The starting design was a 93-residue minibinder that laid two helices against a bacterial XdhC-CoxI domain-containing protein. All structures and binding outcomes described here were computed from modelled interfaces, not measured.

Target sequence: MLSTEDDILRAAEGWRREGRAVVLATVIETWGSAPRPVGSHLVIDGDSRFLGSVSGGCVEGEVITEALDVIEDGRPRTLEFGVADETAWRAGLSCGGRIRVFVERID

Starting binder: HETPREKKLRRLRQLLRYYTVMFLQLIKEAAENLPKLTEEEINFLEGMAETALKLVEELEKEPEIPKDDIEYLRKLAEKIMEYVKKAREIRAQ

Predicted starting complex, target first:
């Protein structure tokens, strides 16, 4: 669930040794009252198992959904939350501020 | 070409599916670790459940999305909130 940064990286290494696809999401910028600081990680495997957090429960589902696409095509993503979104439901979400998250495959 | 309406429905269906899978895993982890959950883990669980309940409100606006699936996610989110309450009670002791 949540862990220290060292514990997150150790879990990522263990998942790689198991032969799982591993994606790392990193908070690279924050504005306002973002719930997690820059440098916070979320590690995700191909079965939606995850450890860590980028938003304290606000957009983890969105990041995990994108991570599965990253596993499929291998292309990293930069995601922004707290800005206008064509899907109306996200316009009402509050993460305590705007955040930018980089999502990349690391296996 | 996918219309904006079709894109919205596709995205909402994806979110419903993935939140349901994630919440089944979170419930198992919360149940197994209940006396040991940290304050940060409890706050994370609460945030996930609150977000899921907002998603449920949006899903309910769409007649194309099966009501039984929406209600299932709602029940899972409510179960997470029960664990949050129990974990806070344990920590307050």
């Amino acid at each position: 669930m949540l862990s220290t940064e060292d514990d997150i990286l150790r879990a990522a290494e263990g998942w790689r040794r198991e032969g799982r696809a591993v994606v790392l999401a990193t908070v690279i910028e924050t504005w306002g009252s973002a719930p997690r600081p820059v440098g916070s990680h979320l590690v995700i495997d191909g079965d939606s198992r995850f450890l860590g957090s980028v938003s304290g429960g606000c957009v983890e589902g969105e990041v995990i959904t994108e991570a599965l696409d990253v596993i499929e095509d291998g292309r990293p993503r930069t995601l922004e939350f707290g800005v206008a979104d064509e899907t109306a439901w996200r316009a009402g979400l509050s993460c305590g501020g705007r955040i930018r998250v980089f999502v990349e495959r690391i296996d | 070409h996918e219309t904006p309406r079709e894109k919205k429905l596709r995205r909402l269906r994806q979110l419903l599916r993935y939140y349901t899978v994630m919440f089944l895993q979170l419930i198992k982890e919360a149940a197994e670790n209940l006396p040991k959950l940290t304050e940060e883990e409890i706050n994370f669980l609460e945030g996930m459940a609150e977000t899921a309940l907002k998603l449920v409100e949006e899903l309910e606006k769409e007649p194309e999305i099966p009501k039984d699936d929406i209600e299932y996610l709602r029940k899972l989110a409510e179960k997470i909130m029960e664990y949050v309450k129990k974990a806070r009670e344990i920590r307050a002791q």

On the binder's first helix, Tyr18 and Met22 covered a nonpolar patch formed by the target's Phe50, Ile64 and Leu68. On its second, Phe44 lay against the target's Met1, Leu2, Phe50 and Glu60 and a loop containing Gly56 and Gly57. Each step mutated the best design so far, called the parent sequence.

Consider first phenylalanine in place of Tyr18 with asparagine in place of Gly47, a pair predicted to improve binding. Tyr18 had rested on the target's Leu68, whereas Phe18 met Phe50, Gly61 and Ile64. Gly47 had only grazed the target's loop, but Asn47 hydrogen-bonded to the Gly56 backbone and lay against Gly57 and Cys58. Glycines leave a backbone accessible, which plausibly suited an amide side chain, although this step did not separate the two mutations. Both were carried forward.

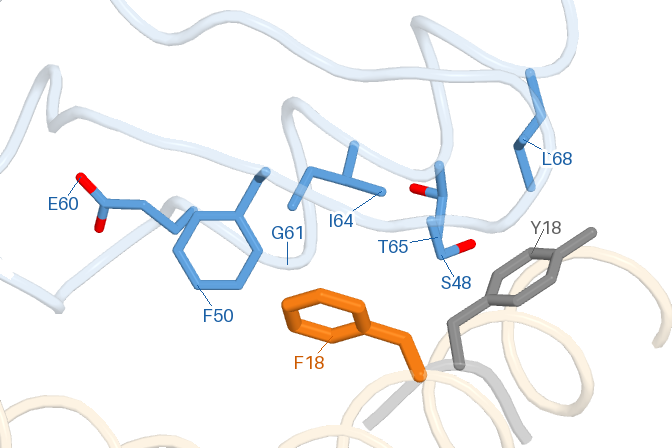
Phenylalanine (orange) in place of Tyr18 (gray), with target residues in blue, including Phe50, Gly61, Ile64 and Leu68. These views use one predicted model apiece and draw its polar contacts as dashes; the description keeps to bonds found in a majority of the models.

With proline in place of Gln14 and asparagine in place of Phe44, predicted binding was severely compromised. Gln14 had touched the target's Thr65, and Phe44 had spanned Met1, Leu2, Phe50 and the glycine loop. The variant could not be placed reliably. Proline disrupts helices and asparagine lacks a ring's broad nonpolar face, so either could have been responsible.

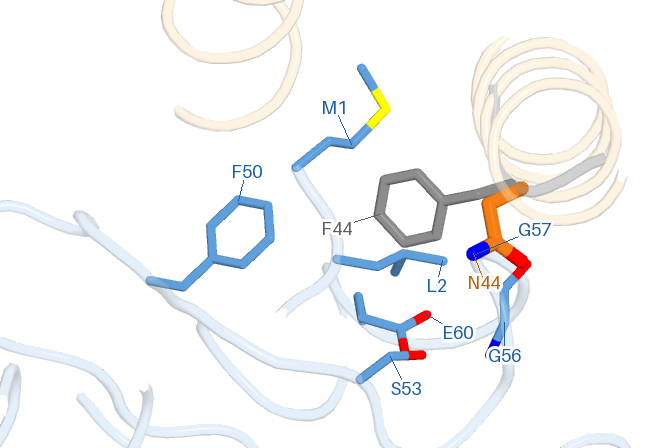
Asparagine in place of Phe44, overlaid on the parent's pose, near target Met1, Leu2, Phe50 and Gly56.

In the predictions, tyrosine in place of Arg11 with tryptophan in place of Met22 appeared to weaken binding. Arg11 had hydrogen-bonded to the backbone of the target's Thr65 and formed salt bridges with Glu66 and Asp69. Uncharged Tyr11 leaned on the target's Arg90 instead. Trp22 kept the target's Phe50 and added Glu60 and Ile64. The cost may have been the lost charge pairing, the added bulk, or both.

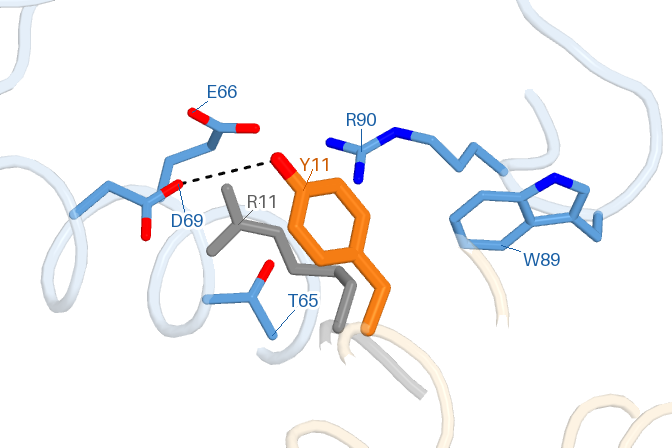
Tyrosine in place of Arg11, with target Thr65, Glu66, Asp69 and Arg90.

Affinity with tyrosine in place of Leu15 and aspartate in place of Phe44 was estimated to be far lower than that of the parent sequence. Leu15 had sat against the target's Gly61, Glu62, Thr65 and Trp89. No dependable arrangement emerged for the variant, but burying a charge where Phe44 had met nonpolar groups would probably be costly, and Tyr15 may have crowded the target's helix.

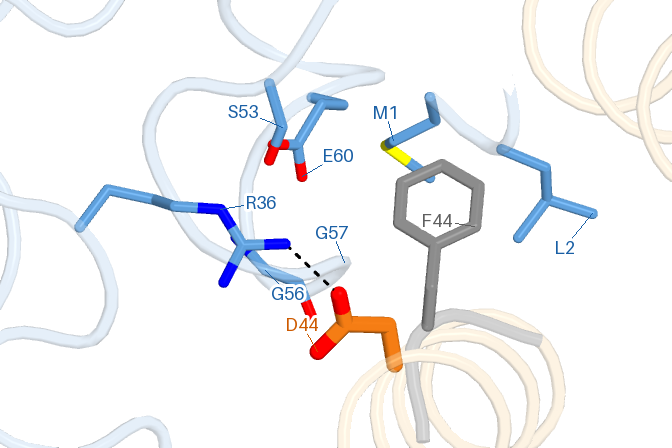
Aspartate in place of Phe44, with target Met1, Leu2, Gly56, Gly57 and Glu60.

Consider next tyrosine in place of Phe44 with threonine in place of Asn47, which tended to leave predicted binding alone. Tyr44 lost the target's Phe50 but kept Met1, Leu2 and both loop glycines. Thr47 gave up the hydrogen bond yet still covered the target's Gly56 to Cys58. An aromatic ring and a small polar neighbour apparently sufficed, and the parent sequence stayed as it was.

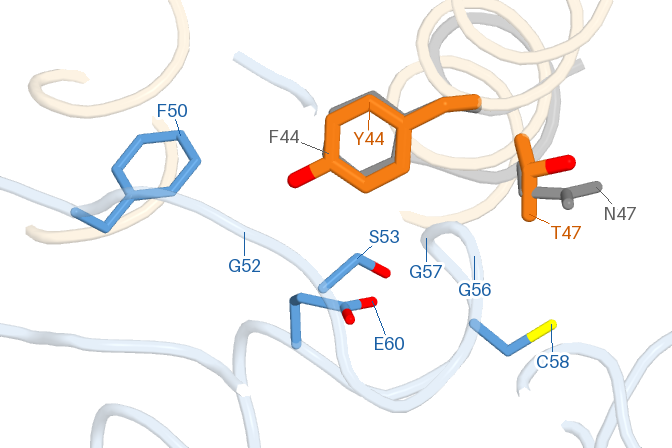
Tyrosine in place of Phe44 and threonine in place of Asn47, with target Phe50, Gly56, Gly57 and Cys58.

With histidine in place of Met48, modelled binding was essentially untouched. Met48 had contacted the target's Gly57 and shared a backbone-to-backbone hydrogen bond with it. His48 lost that bond but touched both Gly57 and Glu60, while the binder's Thr51 bonded to the Gly57 backbone, perhaps in compensation. The mutation was not kept.

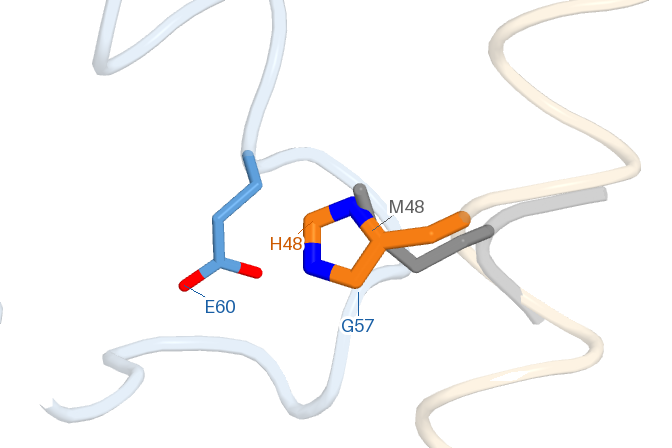
Histidine in place of Met48, beside target Gly57 and Glu60.

By the calculations, arginine in place of Glu40 with threonine in place of Glu58 appeared neutral. Arg40 still touched the target's Leu2, but a salt bridge to Arg36 became a meeting of like charges. Thr58 scarcely reached the target's Trp89, on which Glu58 had rested. Neither original interaction seemed to contribute much, and neither mutation was retained.

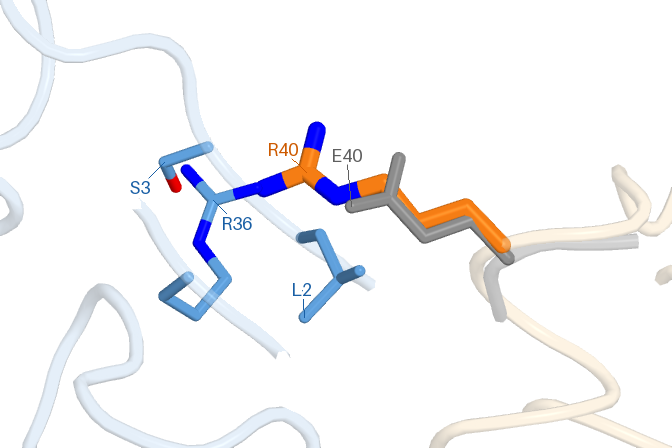
Arginine in place of Glu40, with target Leu2, Ser3 and Arg36.

The affinity of the variant with asparagine in place of Met22 was estimated to be far higher than that of the parent sequence. Met22 had simply rested on the target's Phe50. Asn22 kept that contact and added a hydrogen bond to the backbone of Ser48, in the same strand. The binder's Phe18 also gained the target's Ser48 and Glu60, and Asn47 gained Cys95, although Phe44 left Met1 and Leu55 left Trp89. A short amide probably satisfied an accessible backbone group while letting nearby residues settle closer. This variant became the parent sequence.

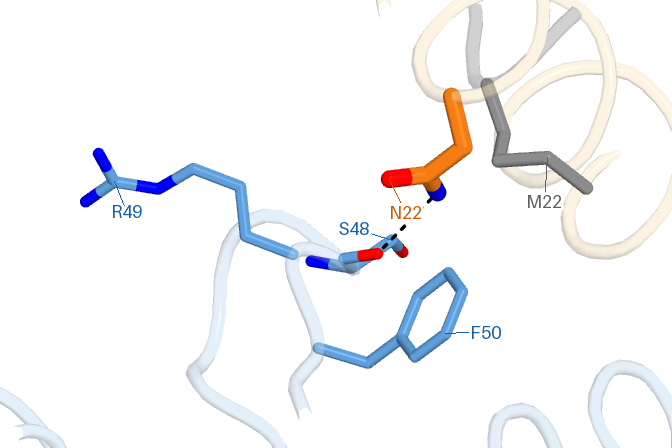
Asparagine in place of Met22, beside target Ser48, Arg49 and Phe50.

Consider serine in place of Arg11, which tended to worsen predicted binding. In the new parent, Arg11 lay along the target's Thr65 and hydrogen-bonded to it. Ser11 hardly touched that residue, presumably because it was too short to bridge the gap.

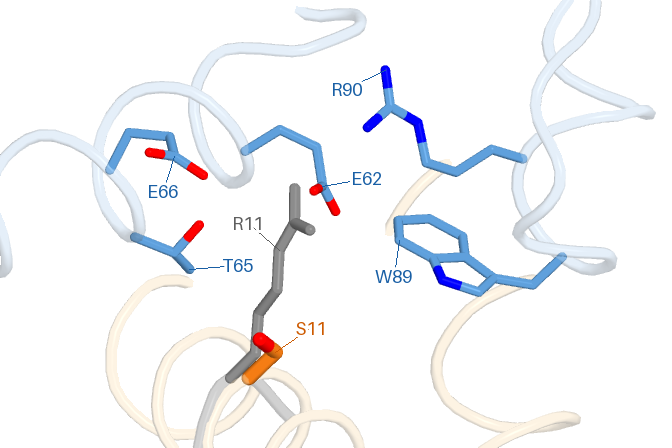
Serine in place of Arg11, with target Glu62, Thr65 and Glu66.

With lysine in place of Glu58, binding was expected to stay about the same. Neither side chain held a lasting contact with the target, which probably explained why reversing the charge mattered so little. Glu58 stayed.

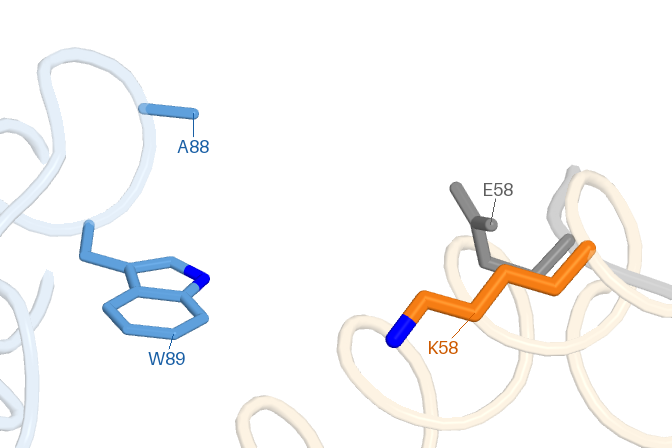
Lysine in place of Glu58, with target Ala88 and Trp89.

In the models, restoring tyrosine in place of Phe18 appeared neutral. The binder shifted, and the ring left the target's Glu60 and Gly61, kept Phe50 and Ile64, and reached Ile44, Arg49 and Leu68. Tyr18 also hydrogen-bonded to the backbones of the target's Asp45 and Ser48. These gains may have been offset at the target's Thr65, which lost its bond to Arg11 and its contact with Gln14. Phe18 was retained.

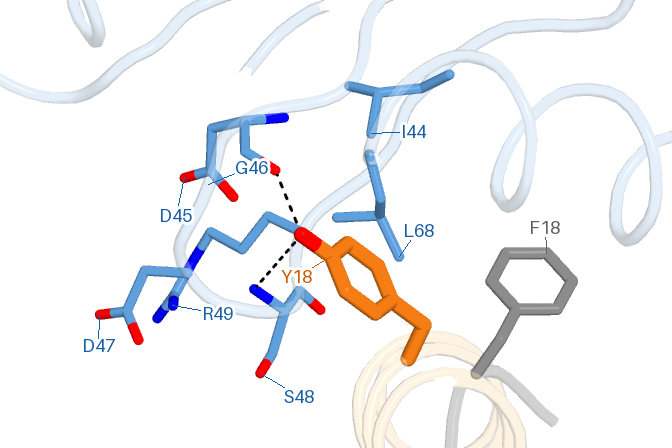
Tyrosine in place of Phe18, with target Ile44, Asp45, Ser48, Arg49 and Leu68.

Affinity with methionine in place of Arg11 was estimated to be lower than that of the parent sequence. Met11 made no hydrogen bond to the target's Thr65 and only brushed it. Since methionine is long and flexible, length alone seemed unable to replace arginine's polar tip.

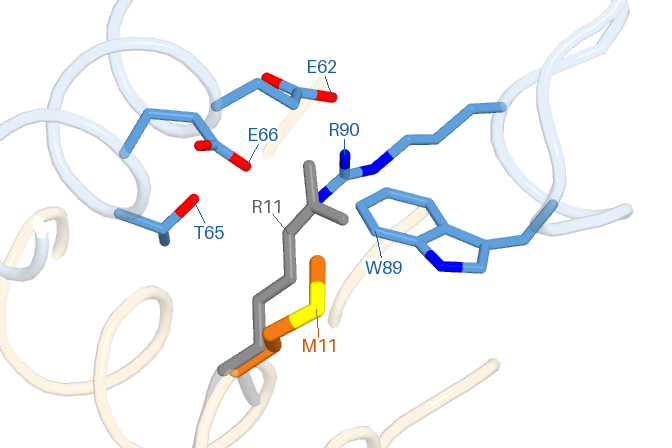
Methionine in place of Arg11, with target Glu62, Thr65 and Glu66.

Consider alanine in place of Gln14 with serine in place of Thr51, a pair predicted to worsen binding. Ala14 largely gave up Gln14's contacts with the target's Thr65 and Leu68. Ser51 exchanged Thr51's contact with the target's Leu93 for a hydrogen bond to the Cys58 backbone. Both side chains shrank, and the new bond apparently did not repay the lost packing.

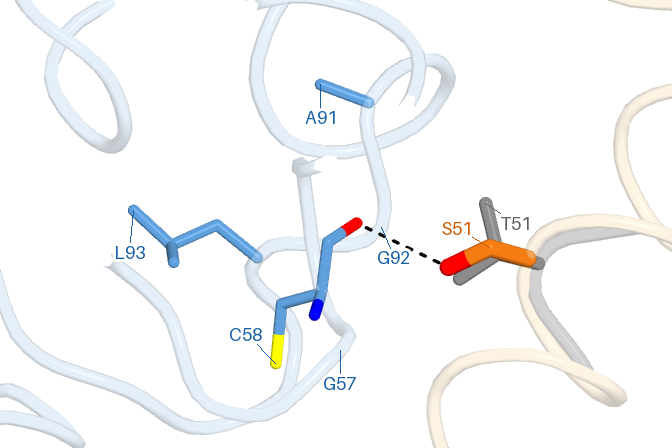
Serine in place of Thr51, with target Gly57, Cys58 and Leu93.

With isoleucine in place of Leu15 and serine in place of Glu41, computed binding was compromised. Ile15 met the target's Gly61 and Thr65 as leucine had, though neighbouring Gln14 lost Thr65. Ser41 no longer held the target's Met1 and Leu2, against which the longer glutamate had lain. Either that loss or isoleucine's different branching could have contributed.

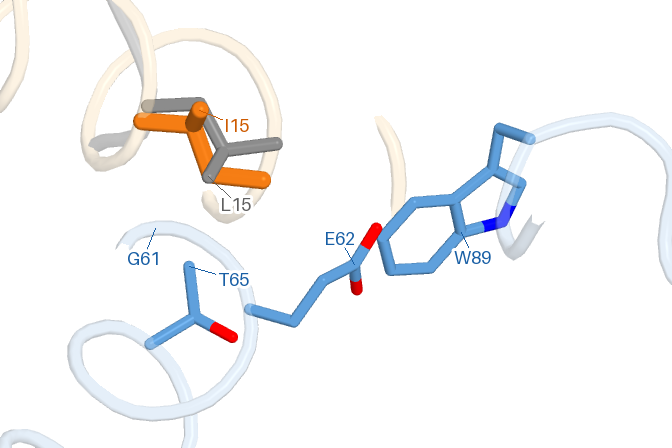
Isoleucine in place of Leu15, with target Gly61, Glu62, Thr65 and Trp89.

According to the predictions, lysine in place of Arg11 with valine in place of Phe44 appeared to weaken binding. Lys11 remained well engaged, bonding to the backbone of the target's Thr65 and pairing with Glu66 and Asp69. Val44 kept only the target's Gly56, losing Leu2, Phe50 and Gly57. The missing ring was the likelier cause, though neither mutation was tested alone.

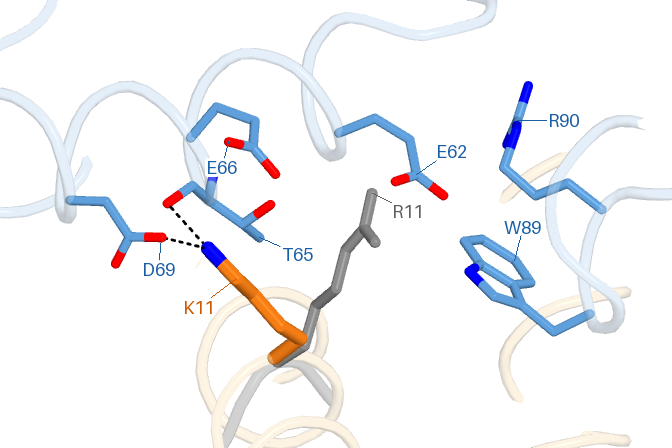
Lysine in place of Arg11, with target Thr65, Glu66 and Asp69.

The affinity of the variant with glycine back in place of Asn47 was estimated to be lower than that of the parent sequence. Gly47 only skimmed the target's loop, losing the hydrogen bond to Gly56 and the packing against Gly57, Cys58 and Cys95. Glycine also tends to destabilize helices. Together with the neutral reversal at position 18, this suggested that Asn47 had supplied most of the first step's gain.

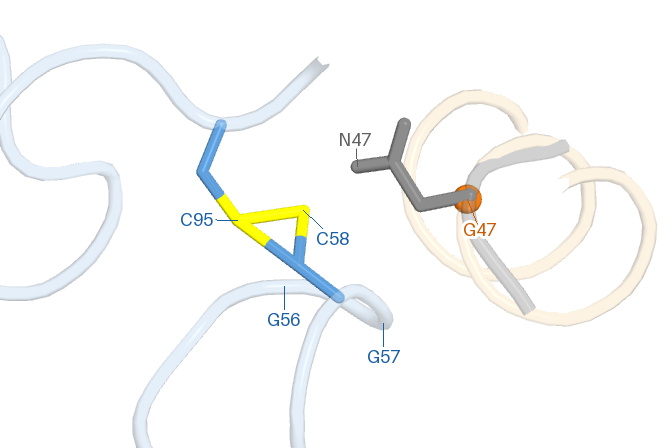
Glycine in place of Asn47, with target Gly56, Gly57, Cys58 and Cys95.

The best design overall came from the eighth step and carried phenylalanine in place of Tyr18, asparagine in place of Met22 and asparagine in place of Gly47. It was predicted to bind far better than the starting design, with a confidently modelled interface.

Final binder: HETPREKKLRRLRQLLRFYTVNFLQLIKEAAENLPKLTEEEINFLENMAETALKLVEELEKEPEIPKDDIEYLRKLAEKIMEYVKKAREIRAQ

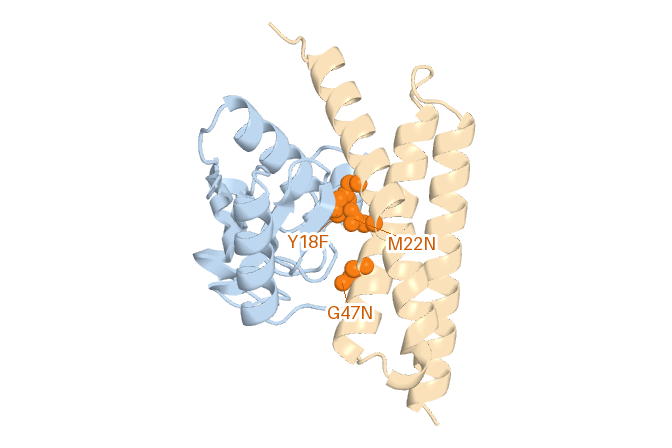
The final complex, with the target pale blue, the binder pale orange, and the binder's Phe18, Asn22 and Asn47 as orange spheres.

Against this target, the predictions favored short polar side chains facing accessible backbone: asparagine at binder position 22 for the target's Ser48, and asparagine at 47 for its glycine loop, where threonine also seemed tolerable. They favored aromatic rings at 18 and 44, either phenylalanine or tyrosine, and arginine at 11 to reach the target's Thr65. Positions 40, 48 and 58 accepted the substitutions tried. They disfavored glycine at 47 and short or nonpolar residues at 11. On the weaker evidence of paired mutations, they also disfavored removing the ring at 44, placing proline in the first helix, replacing Leu15, and shortening the side chains at 14, 41 and 51.